A binder for this site must cover exposed aromatic and aliphatic side chains while satisfying the charges and loop backbone groups scattered among them. The target is the ATPase component of a Mn/Zn ABC-type transporter from Petrotogaceae, possibly a single domain of it, and the binder is a nanobody. All structures and binding outcomes here are computational predictions, not experimental measurements.

Target sequence: MKKEKVISVNNLNYSVEDNEILKFITFDIYKKDFVGIIGPNGAGKSTLIKILIGEIENYQGKVEINGKIGYVPQKDEFDRTFPIKAYEVVLMGMYKSVGLLKRYKKSDIEKVRETMKKLNIEYLFDRNVGKLSGGEYQKVSLARALVSDPDILILDEPEAGVDKKGQNMIYDILERLNDELGLTIILVSHDISMVVKKTNKVMCLNRTLHCHKNAIDVTADDLKNIYAEEMEILVHINQPLKVVSKND

Starting nanobody: QVQLVESGGGLVQAGGSLRLSCAASGSNVDGLINGWYRQAPGKERELVAAITFLGYLVYADSVKGRFTISRDNAKNTVYLQMNSLKPEDTAVYYCNFILLLGIKGRLKYHAYWGKGTPVTVSS

Folding the sequences together gives this model.
């Protein structure tokens, strides 16, 4: 089967007040890829995502995107005091396809229910958003990103603010979406071992693109090249840069 | 930009009624949520009543059956009818409009708040 290119980035450069955030970024992403983007804090990961989703436009280089993007932002702190139900939050994902909020049909609400059902969160349908756990909210945010039937799903640190059990459930859902539905997924994460385990491609970002390879080919040297000082800090404070235990 | 103008507050005896109004002006006032909150001295701001973009009504337990929120979309105005008022209802009442501002790769919204209108319920 011939691979279809859905994202093409060529010589992307972006600076803020002479601070170089991204330099010489070049890569392609193909339909059905599950790509993990890793790198230290300040590496430019969120900036790259903002460029891909069109939030940042004043960059140099060429960015081409062929398909509709669903986006799950890093810990989207929807104001939990808003008196709004989970299904209404999911429904907001249809804004572009429906237009004005006041024109939603019964079929749109059924699409929301079906999307929530796929994520095993239909029981949250009428739950006030303020009563959701961090993991439950992340699944609602994921449903919002999926309800418009995107071609490409982009997630920015979906593990943030979610306990380990909830994180594992989110990663299992993403793996299923990629494997069973052929959804192209781009995951930015600090959970290196989970990224290498669950994705098929890895991008190692620290201002430049230090690696872009199959996940099974990622080496300890790749990680040292982008995490050198932070690996030392992480081992000292908290465990485990366990990527070296990937297969052994 | 959206401006919110509140009116109808004041002093009233227990058992009395007040009607609060909140008019929104400005361009593009598509309301995601319209509501009323209140803050008594020494307490946190709390939701009193709200109406969602699908028309669902939300009330705090303490005001159910006594307060009614309504909306006039043609006038971009939200009302709070407060009946059978109690001294415990004494607070500054704030109107709130949460508007959807559109997206570029994600949904964006902004919350607008009125300046507040004091309500005092005397014994």
């Amino acid at each position: 089967m011939k691979k279809e290119k859905v994202i093409s980035v060529n010589n992307l450069n972006y600076s803020v007040e002479d601070n170089e955030i991204l330099k010489f970024i070049t890569f392609d992403i193909y339909k059905k890829d599950f790509v993990g983007i890793i790198g230290p804090n300040g590496a430019g990961k969120s900036t790259l995502i903002k460029i891909l989703i069109g939030e940042i436009e004043n960059y140099q280089g060429k960015v081409e995107i062929n398909g509709k993007i669903g986006y799950v932002p890093q810990k989207d702190e929807f104001d939990r005091t808003f008196p709004i139900k989970a299904y209404e939050v999911v429904l907001m994902g249809m804004y572009k396809s429906v237009g004005l909020l006041k024109r939603y049909k019964k079929s749109d609400i059924e699409k929301v229910r079906e999307t929530m059902k796929k994520l095993n969160i239909e029981y949250l349908f009428d739950r006030n958003v303020g009563k959701l756990s961090g993991g439950e909210y992340q699944k609602v945010s994921l449903a919002r990103a999926l309800v418009s039937d995107p071609d490409i799903l982009i997630l920015d640190e979906p593990e943030a603010g979610v306990d380990k059990k909830g994180q594992n459930m989110i990663y299992d859902i993403l793996e299923r979406l990629n494997d069973e539905l052929g959804l192209t997924i781009i995951l930015v994460s600090h959970d290196i071992s989970m990224v290498v385990k669950k994705t098929n491609k890895v991008m190692c970002l620290n201002r430049t693109l230090h690696c872009h390879k199959n996940a099974i080919d990622v080496t300890a040297d790749d990680l040292k090249n982008i995490y050198a000082e932070e690996m030392e800090i992480l081992v000292h404070i908290n465990q485990p840069l366990k990527v070296v235990s990937k297969n052994d | 930009q959206v401006q919110l103008v509140e009116s109808g507050g004041g002093l009233v005896q227990a058992g009395g009624s007040l009607r609060l109004s909140c008019a929104a002006s400005g361009s593009n006032v598509d309301g995601l949520i319209n509501g009323w909150y209140r803050q008594a001295p020494g307490k946190e701001r709390e939701l009193v009543a709200a109406i969602t973009f699908l028309g669902y009504l939300v009330y705090a337990d303490s005001v159910k059956g006594r307060f009614t929120i309504s909306r006039d979309n043609a006038k971009n105005t939200v009302y709070l009818q407060m009946n059978s008022l109690k001294p415990e209802d004494t607070a500054v009442y704030y109107c709130n409009f949460i508007l959807l501002l559109g997206i570029k790769g994600r949904l964006k919204y902004h919350a607008y708040w009125g300046k507040g209108t004091p309500v005092t319920v005397s014994s």

Numbering is sequential along each chain. Initially, binder I33 covers target F82, P83 and I84, CDR2 gathers around target E88, and CDR3 reaches from target E55 to F82. Each candidate is built on and compared with the best design so far, called the template.

## Candidate 1

N34M replaces a CDR1 asparagine that has no stable contact with the target. Computed binding goes up, and this becomes the template. The methionine also lacks a stable contact, but the nanobody shifts: its I103 meets target M92 and S97, while its I33 leaves target F82. The benefit is presumably indirect.

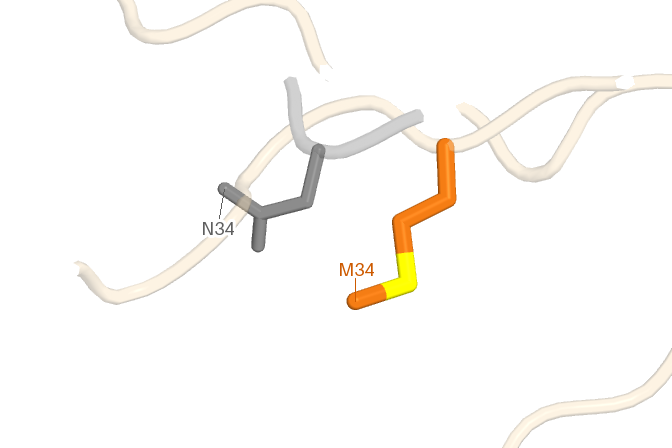
Binder substitution N34M, with no target residue near enough to draw; close-ups show old side chains in gray, new ones in orange and target residues in blue. In every panel, a dashed line is a polar contact in that particular model; the description keeps to bonds found in a majority of the models.

## Candidate 2

N28G, V29I and L32F alter CDR1 positions without steady contacts, while I98R replaces a CDR3 residue resting on target F82. Predicted affinity falls sharply, and the set is dropped. No reliable pose emerges, so the loss cannot be traced to any one substitution.

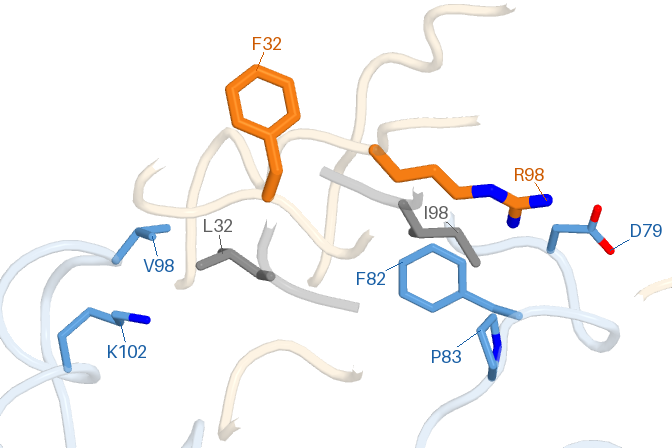
Binder I98R and L32F, with target D79, F82, P83, V98 and K102.

## Candidate 3

D30S, F53N, L107F and Y109N span all three loops. Binder D30 grazes target K102, and F53 lies against target V98, L101 and K102. Binder L107 and Y109 together cover target F78, F82 and M92. The combination is predicted to be strongly deleterious and is discarded. Its placement is uncertain, but exchanging two aromatic rings for small amides plausibly sacrifices nonpolar contact.

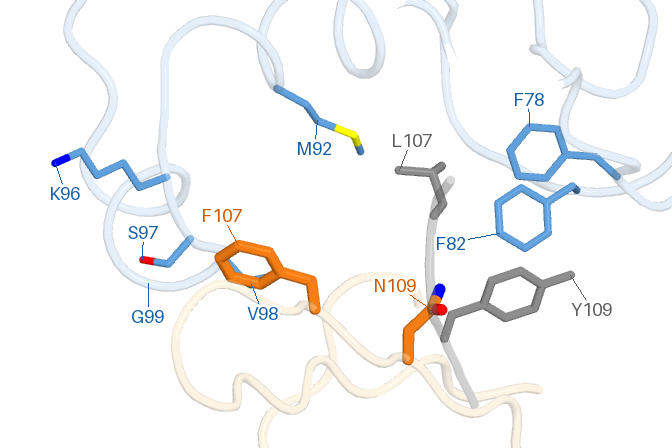
Binder L107F and Y109N overlaid on the template pose, near target F78, F82 and M92.

## Candidate 4

L101R puts a charge in CDR3, where the leucine only brushes target V98. Computed binding goes down steeply, and the template stands. The arginine brushes the same residue, but the pose moves and binder I103 loses target M92, S97 and V98. The cost seems to lie in that rearrangement.

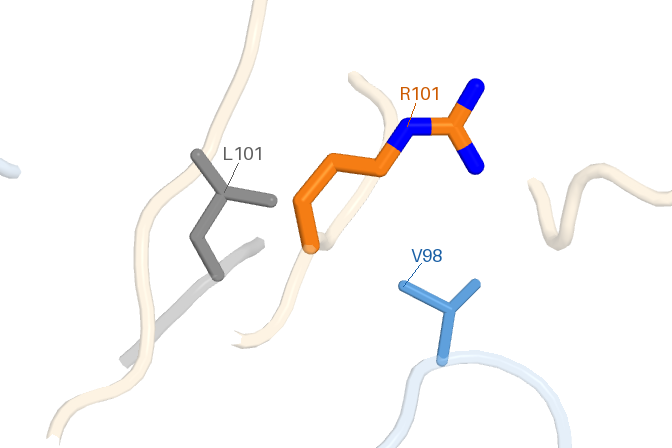
Binder L101R beside target V98, with the old binder laid onto the new pose.

## Candidate 5

I33W, F53N, I103Q and G105I come together. Binder I33 contacts target P83 and I84, binder F53 and I103 share target V98 and L101, and the binder G105 backbone hydrogen-bonds to target R144. The set is predicted to weaken binding greatly and is not kept. Without a dependable structure, lost hydrophobic surface and crowding at the former glycine remain only possible causes.

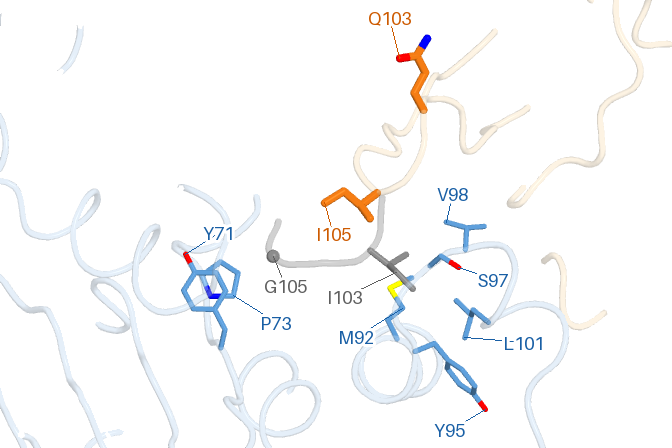
Binder I103Q and G105I overlaid on the template pose, near target Y71, P73, M92 and V98.

## Candidate 6

G102F, K104Q, G105E and L107G all fall in CDR3. Binder G102 and K104 skim target V98 and K96, respectively. The binder G105 and L107 backbones bond to target R144 and D76, and the leucine touches target F78 and M92. Predicted affinity falls markedly, leaving the template unchanged. The complex cannot be modelled with confidence; relocating glycines may disturb the loop shape behind those bonds.

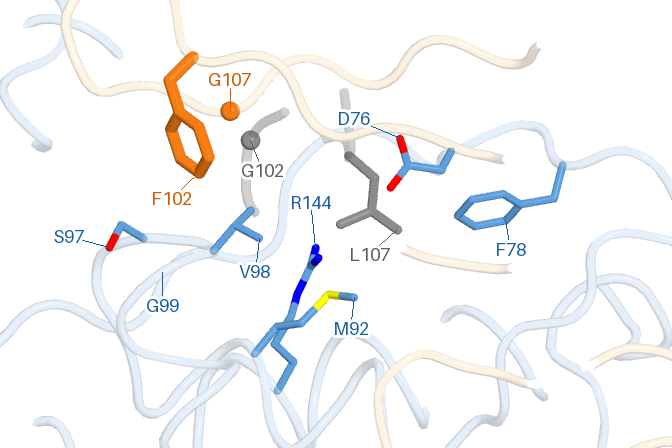
Binder L107G and G102F overlaid on the template pose, near target D76, F78, M92, V98 and R144.

## Candidate 7

Y56S removes a CDR2 ring that lies against target K85. It is predicted to strengthen binding and is carried forward. Serine keeps that contact and adds a hydrogen bond to target Y87, while binder L107 gains target F82. A short hydroxyl side chain appears to suit this polar edge.

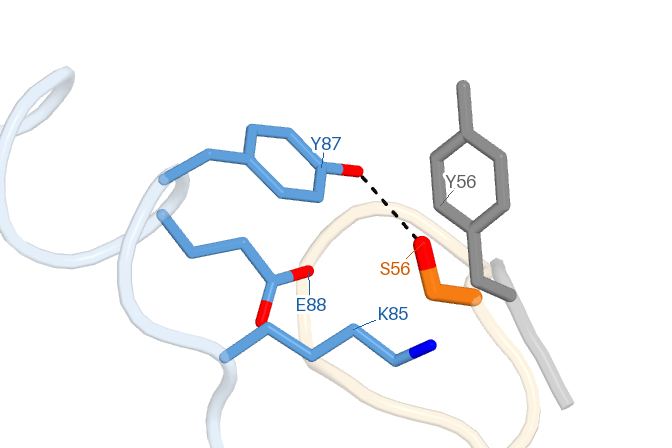
Binder Y56S, with target K85, Y87 and E88.

## Candidate 8

I33N makes a CDR1 residue touching target P83 polar. The substitution is predicted to diminish binding severely, so isoleucine stays. Asparagine meets target F82 in a shifted pose, where binder I98 loses target P83 and binder I103 loses target M92 and S97. In this template, the isoleucine probably helps hold the nanobody's orientation.

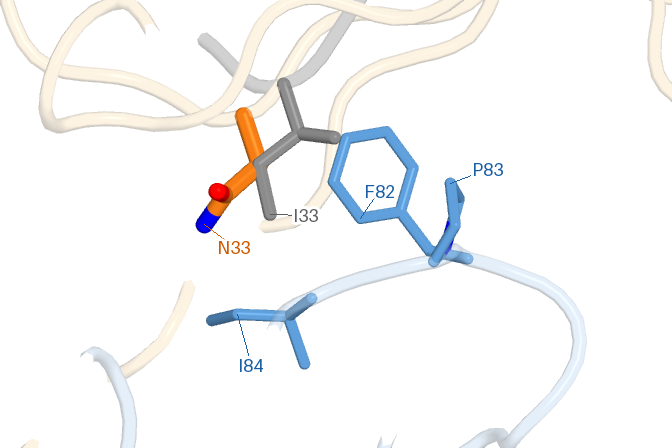
Binder I33N, with target F82, P83 and I84.

## Candidate 9

K104R exchanges positive residues at a CDR3 position that just reaches target I53. It is predicted to be neutral and is not adopted. Arginine lies along target K96, where like charges may offset the added contact.

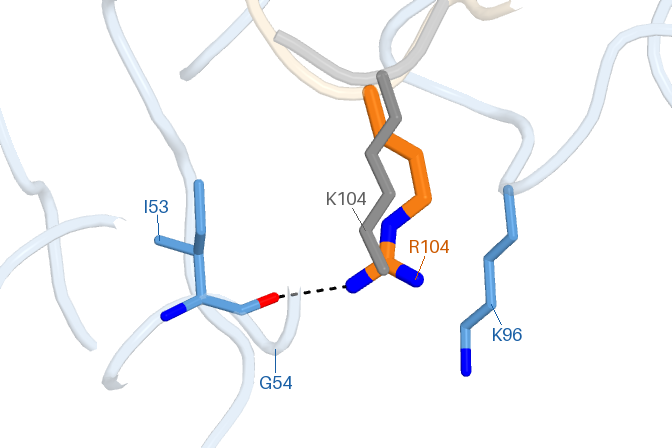
Binder K104R, with target I53, G54 and K96.

## Candidate 10

F53W and L54I change CDR2 residues that together contact target E88, V98, L101, K102 and Y104. L107P and Y109P change CDR3 residues covering target F78, F82 and M92. Computed binding goes down substantially, and the template is retained. The nanobody repositions, and its P107 touches target Y95 with no backbone bond to target D76. Proline lacks an amide hydrogen and restricts the backbone, making it a likely contributor, though its effect is not isolated.

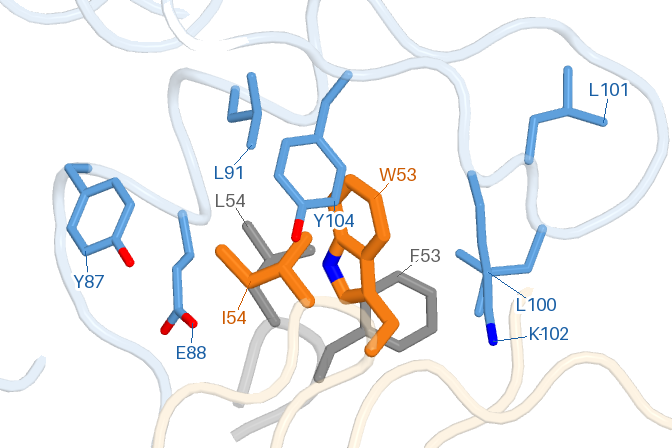
Binder F53W and L54I, with target Y87, E88, L91, L101 and Y104.

## Candidate 11

I33N returns alongside V58W, I98R and Y109E. Binder I33, I98 and Y109 cluster on target F82 and P83, while V58 in CDR2 touches target K85. Predicted affinity rises, and all four enter the template.

In the new pose, binder N33 and R98 contact target F82, and binder W58 covers target P83. The arginine also forms a salt bridge with target D79. Binder E109 lies against target F78, pairs backbone to backbone with target E77 and hydrogen-bonds to the target D79 backbone. Satisfying both the polar and nonpolar groups of this loop probably explains the gain. I33N and I98R both appear in earlier losses, so their value may depend on their partners.

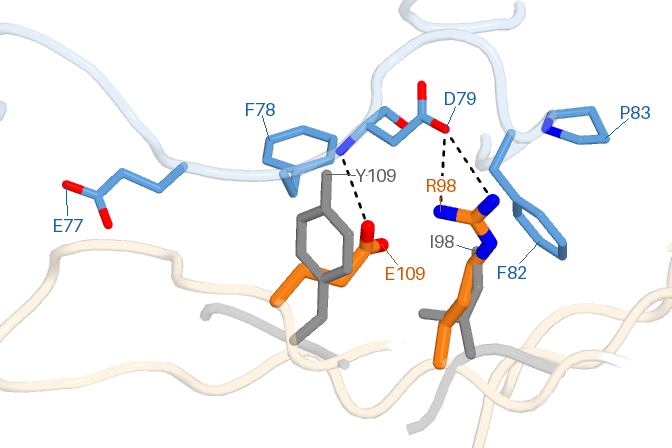
Binder Y109E and I98R, with target E77, F78, D79, F82 and P83.

## Candidate 12

L101R is tried again, with the binder leucine now resting against target V98. Computed binding is essentially unchanged, and leucine remains. Arginine preserves the contact, perhaps through its aliphatic stem. The contrast with candidate 4 suggests that tolerance here depends on the surrounding interface.

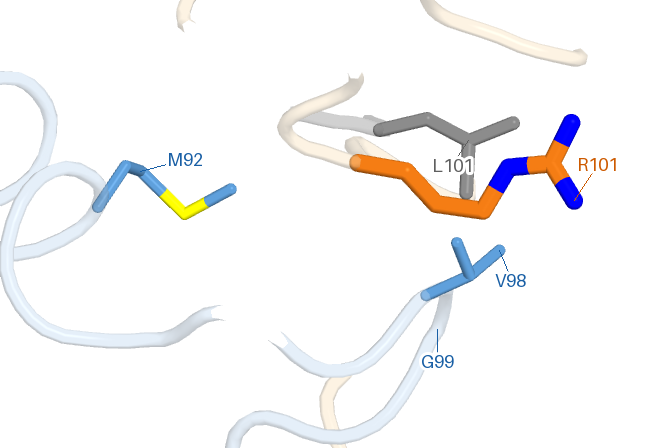
Binder L101R, with target M92, V98 and G99.

## Candidate 13

L100A shortens a CDR3 side chain that touches target F78 and M92. It is predicted to weaken binding and is set aside. Alanine contacts target M92 and V98 but misses F78, and binder K104 loses target G54 and E55. Leucine's length appears useful for bridging the two hydrophobic residues.

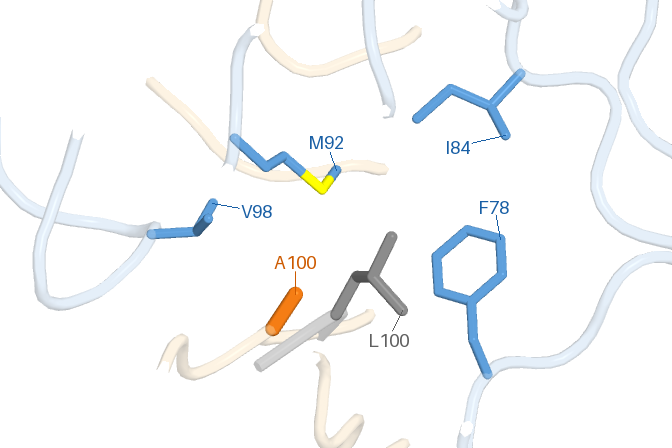
Binder L100A, with target F78, I84, M92 and V98.

## Candidate 14

A50R and F53L in CDR2 accompany G102P and K108L in CDR3. Binder A50 sits on target F82 and P83, binder F53 meets target I84, E88 and M92, and the other two make glancing contacts. Predicted affinity falls steeply, and none is kept. Binder R50 adds hydrogen bonds to target P83 and N128, but L53 moves to target L101 and K102. Losing the ring's contacts or stiffening CDR3 may outweigh the new bonds.

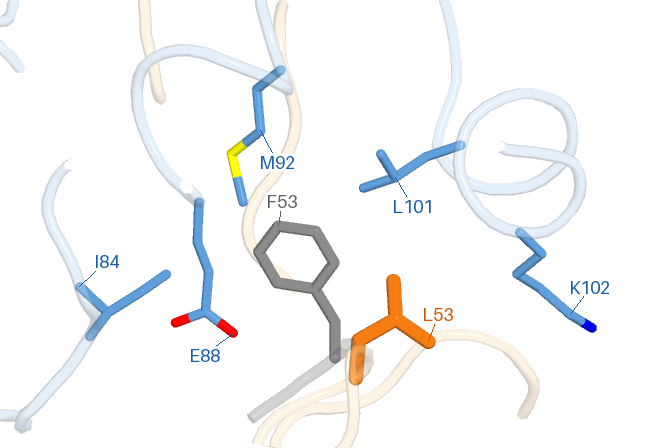
Binder F53L, with target I84, E88, M92, L101 and K102.

## Candidate 15

T52H, N96L, L101V and R106K are combined. In CDR2, T52 hydrogen-bonds to target E88. In CDR3, N96 grazes target F82, L101 touches target V98, and R106 forms a salt bridge with target E55. The set is predicted to be highly deleterious and is rejected. No trustworthy pose is available, although histidine and lysine may fail to reproduce the original polar geometry.

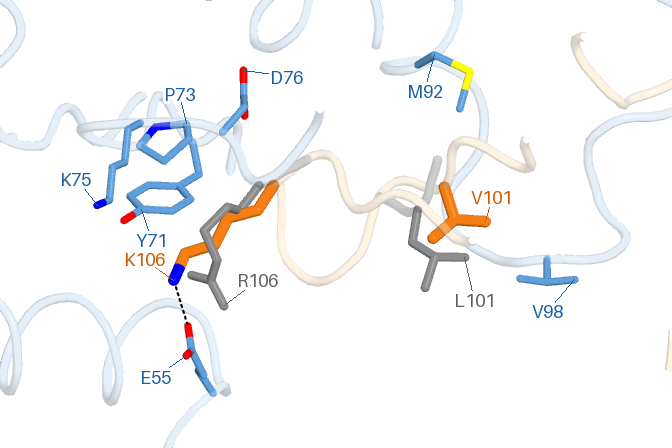
Binder R106K and L101V, with target E55, P73, M92 and V98.

## Candidate 16

L54A in CDR2 joins L101R, K104Y and H110T in CDR3. Binder L54 contacts target Y87, E88, L91 and Y104, and binder L101 touches target V98. Binder K104 lies along target I53, G54 and E55, while binder H110 has no steady partner. The combination is predicted to boost binding and becomes the template.

Binder A54 gains a backbone hydrogen bond to target Y104. The binder's own Y104 keeps the lysine's contacts and adds a backbone bond to target S97. Binder R101 and T110 make little or no contact. The new bonds may account for the gain, but no single substitution can be credited.

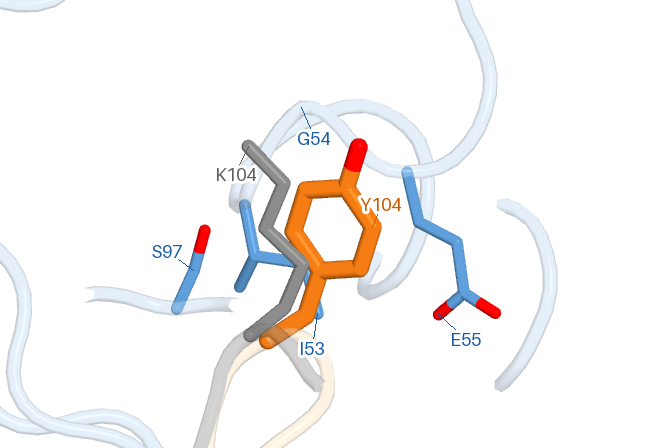
Binder K104Y, with target I53, G54, E55 and S97.

## Candidate 17

G55L and S56A in CDR2 are paired with L100Q and L107Y in CDR3. Binder G55 skims target E88, to which binder S56 hydrogen-bonds, and both leucines contact target F78 and M92. Computed binding goes down sharply, and the template holds. Binder A56 loses the hydrogen bond, Q100 loses target M92, and Y107 gives up target D76 and F78 despite bonding to the M92 backbone. Disruption of the hydrophobic cluster probably contributes.

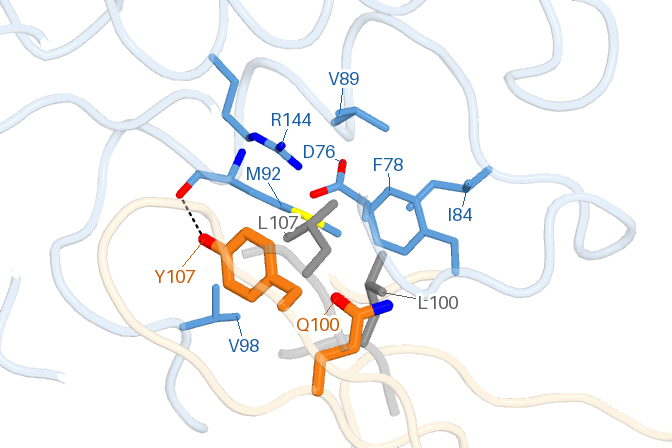
Binder L107Y and L100Q, with target D76, F78, M92, V98 and R144.

## The final design and the target's preferences

Candidate 16 is the best overall, with much stronger predicted binding than the start and a confidently modelled interface. It carries I33N, N34M, L54A, Y56S, V58W, I98R, L101R, K104Y, Y109E and H110T.

Final sequence: QVQLVESGGGLVQAGGSLRLSCAASGSNVDGLNMGWYRQAPGKERELVAAITFAGSLWYADSVKGRFTISRDNAKNTVYLQMNSLKPEDTAVYYCNFRLLRGIYGRLKETAYWGKGTPVTVSS

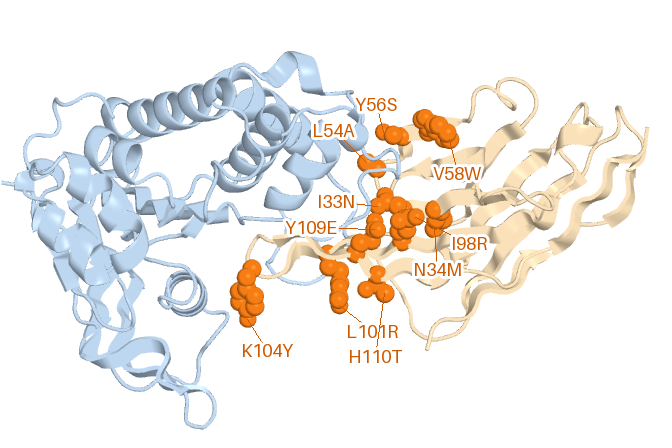
The final complex, with the target in pale blue, the binder in pale orange and side chains that differ from the start as orange spheres.

The predictions favor a hydrophobic center: binder leucines 100 and 107 on target F78 and M92, binder F53 against target I84, L91 and M92, and a small A50 with an aromatic W58 over target P83. Around it they favor matched polar groups, with binder T52 and S56 offering hydroxyls to target E88, and binder R98 and R106 pairing with target D79 and E55. Backbone hydrogen bonds at binder A54, Y104, G105, L107 and E109 complete the interface.

They disfavor shortening binder L100 and introducing N33 alone. On the less direct evidence of combined substitutions, they also disfavor prolines in CDR3, larger residues at binder G105, and replacing binder F53 or L107.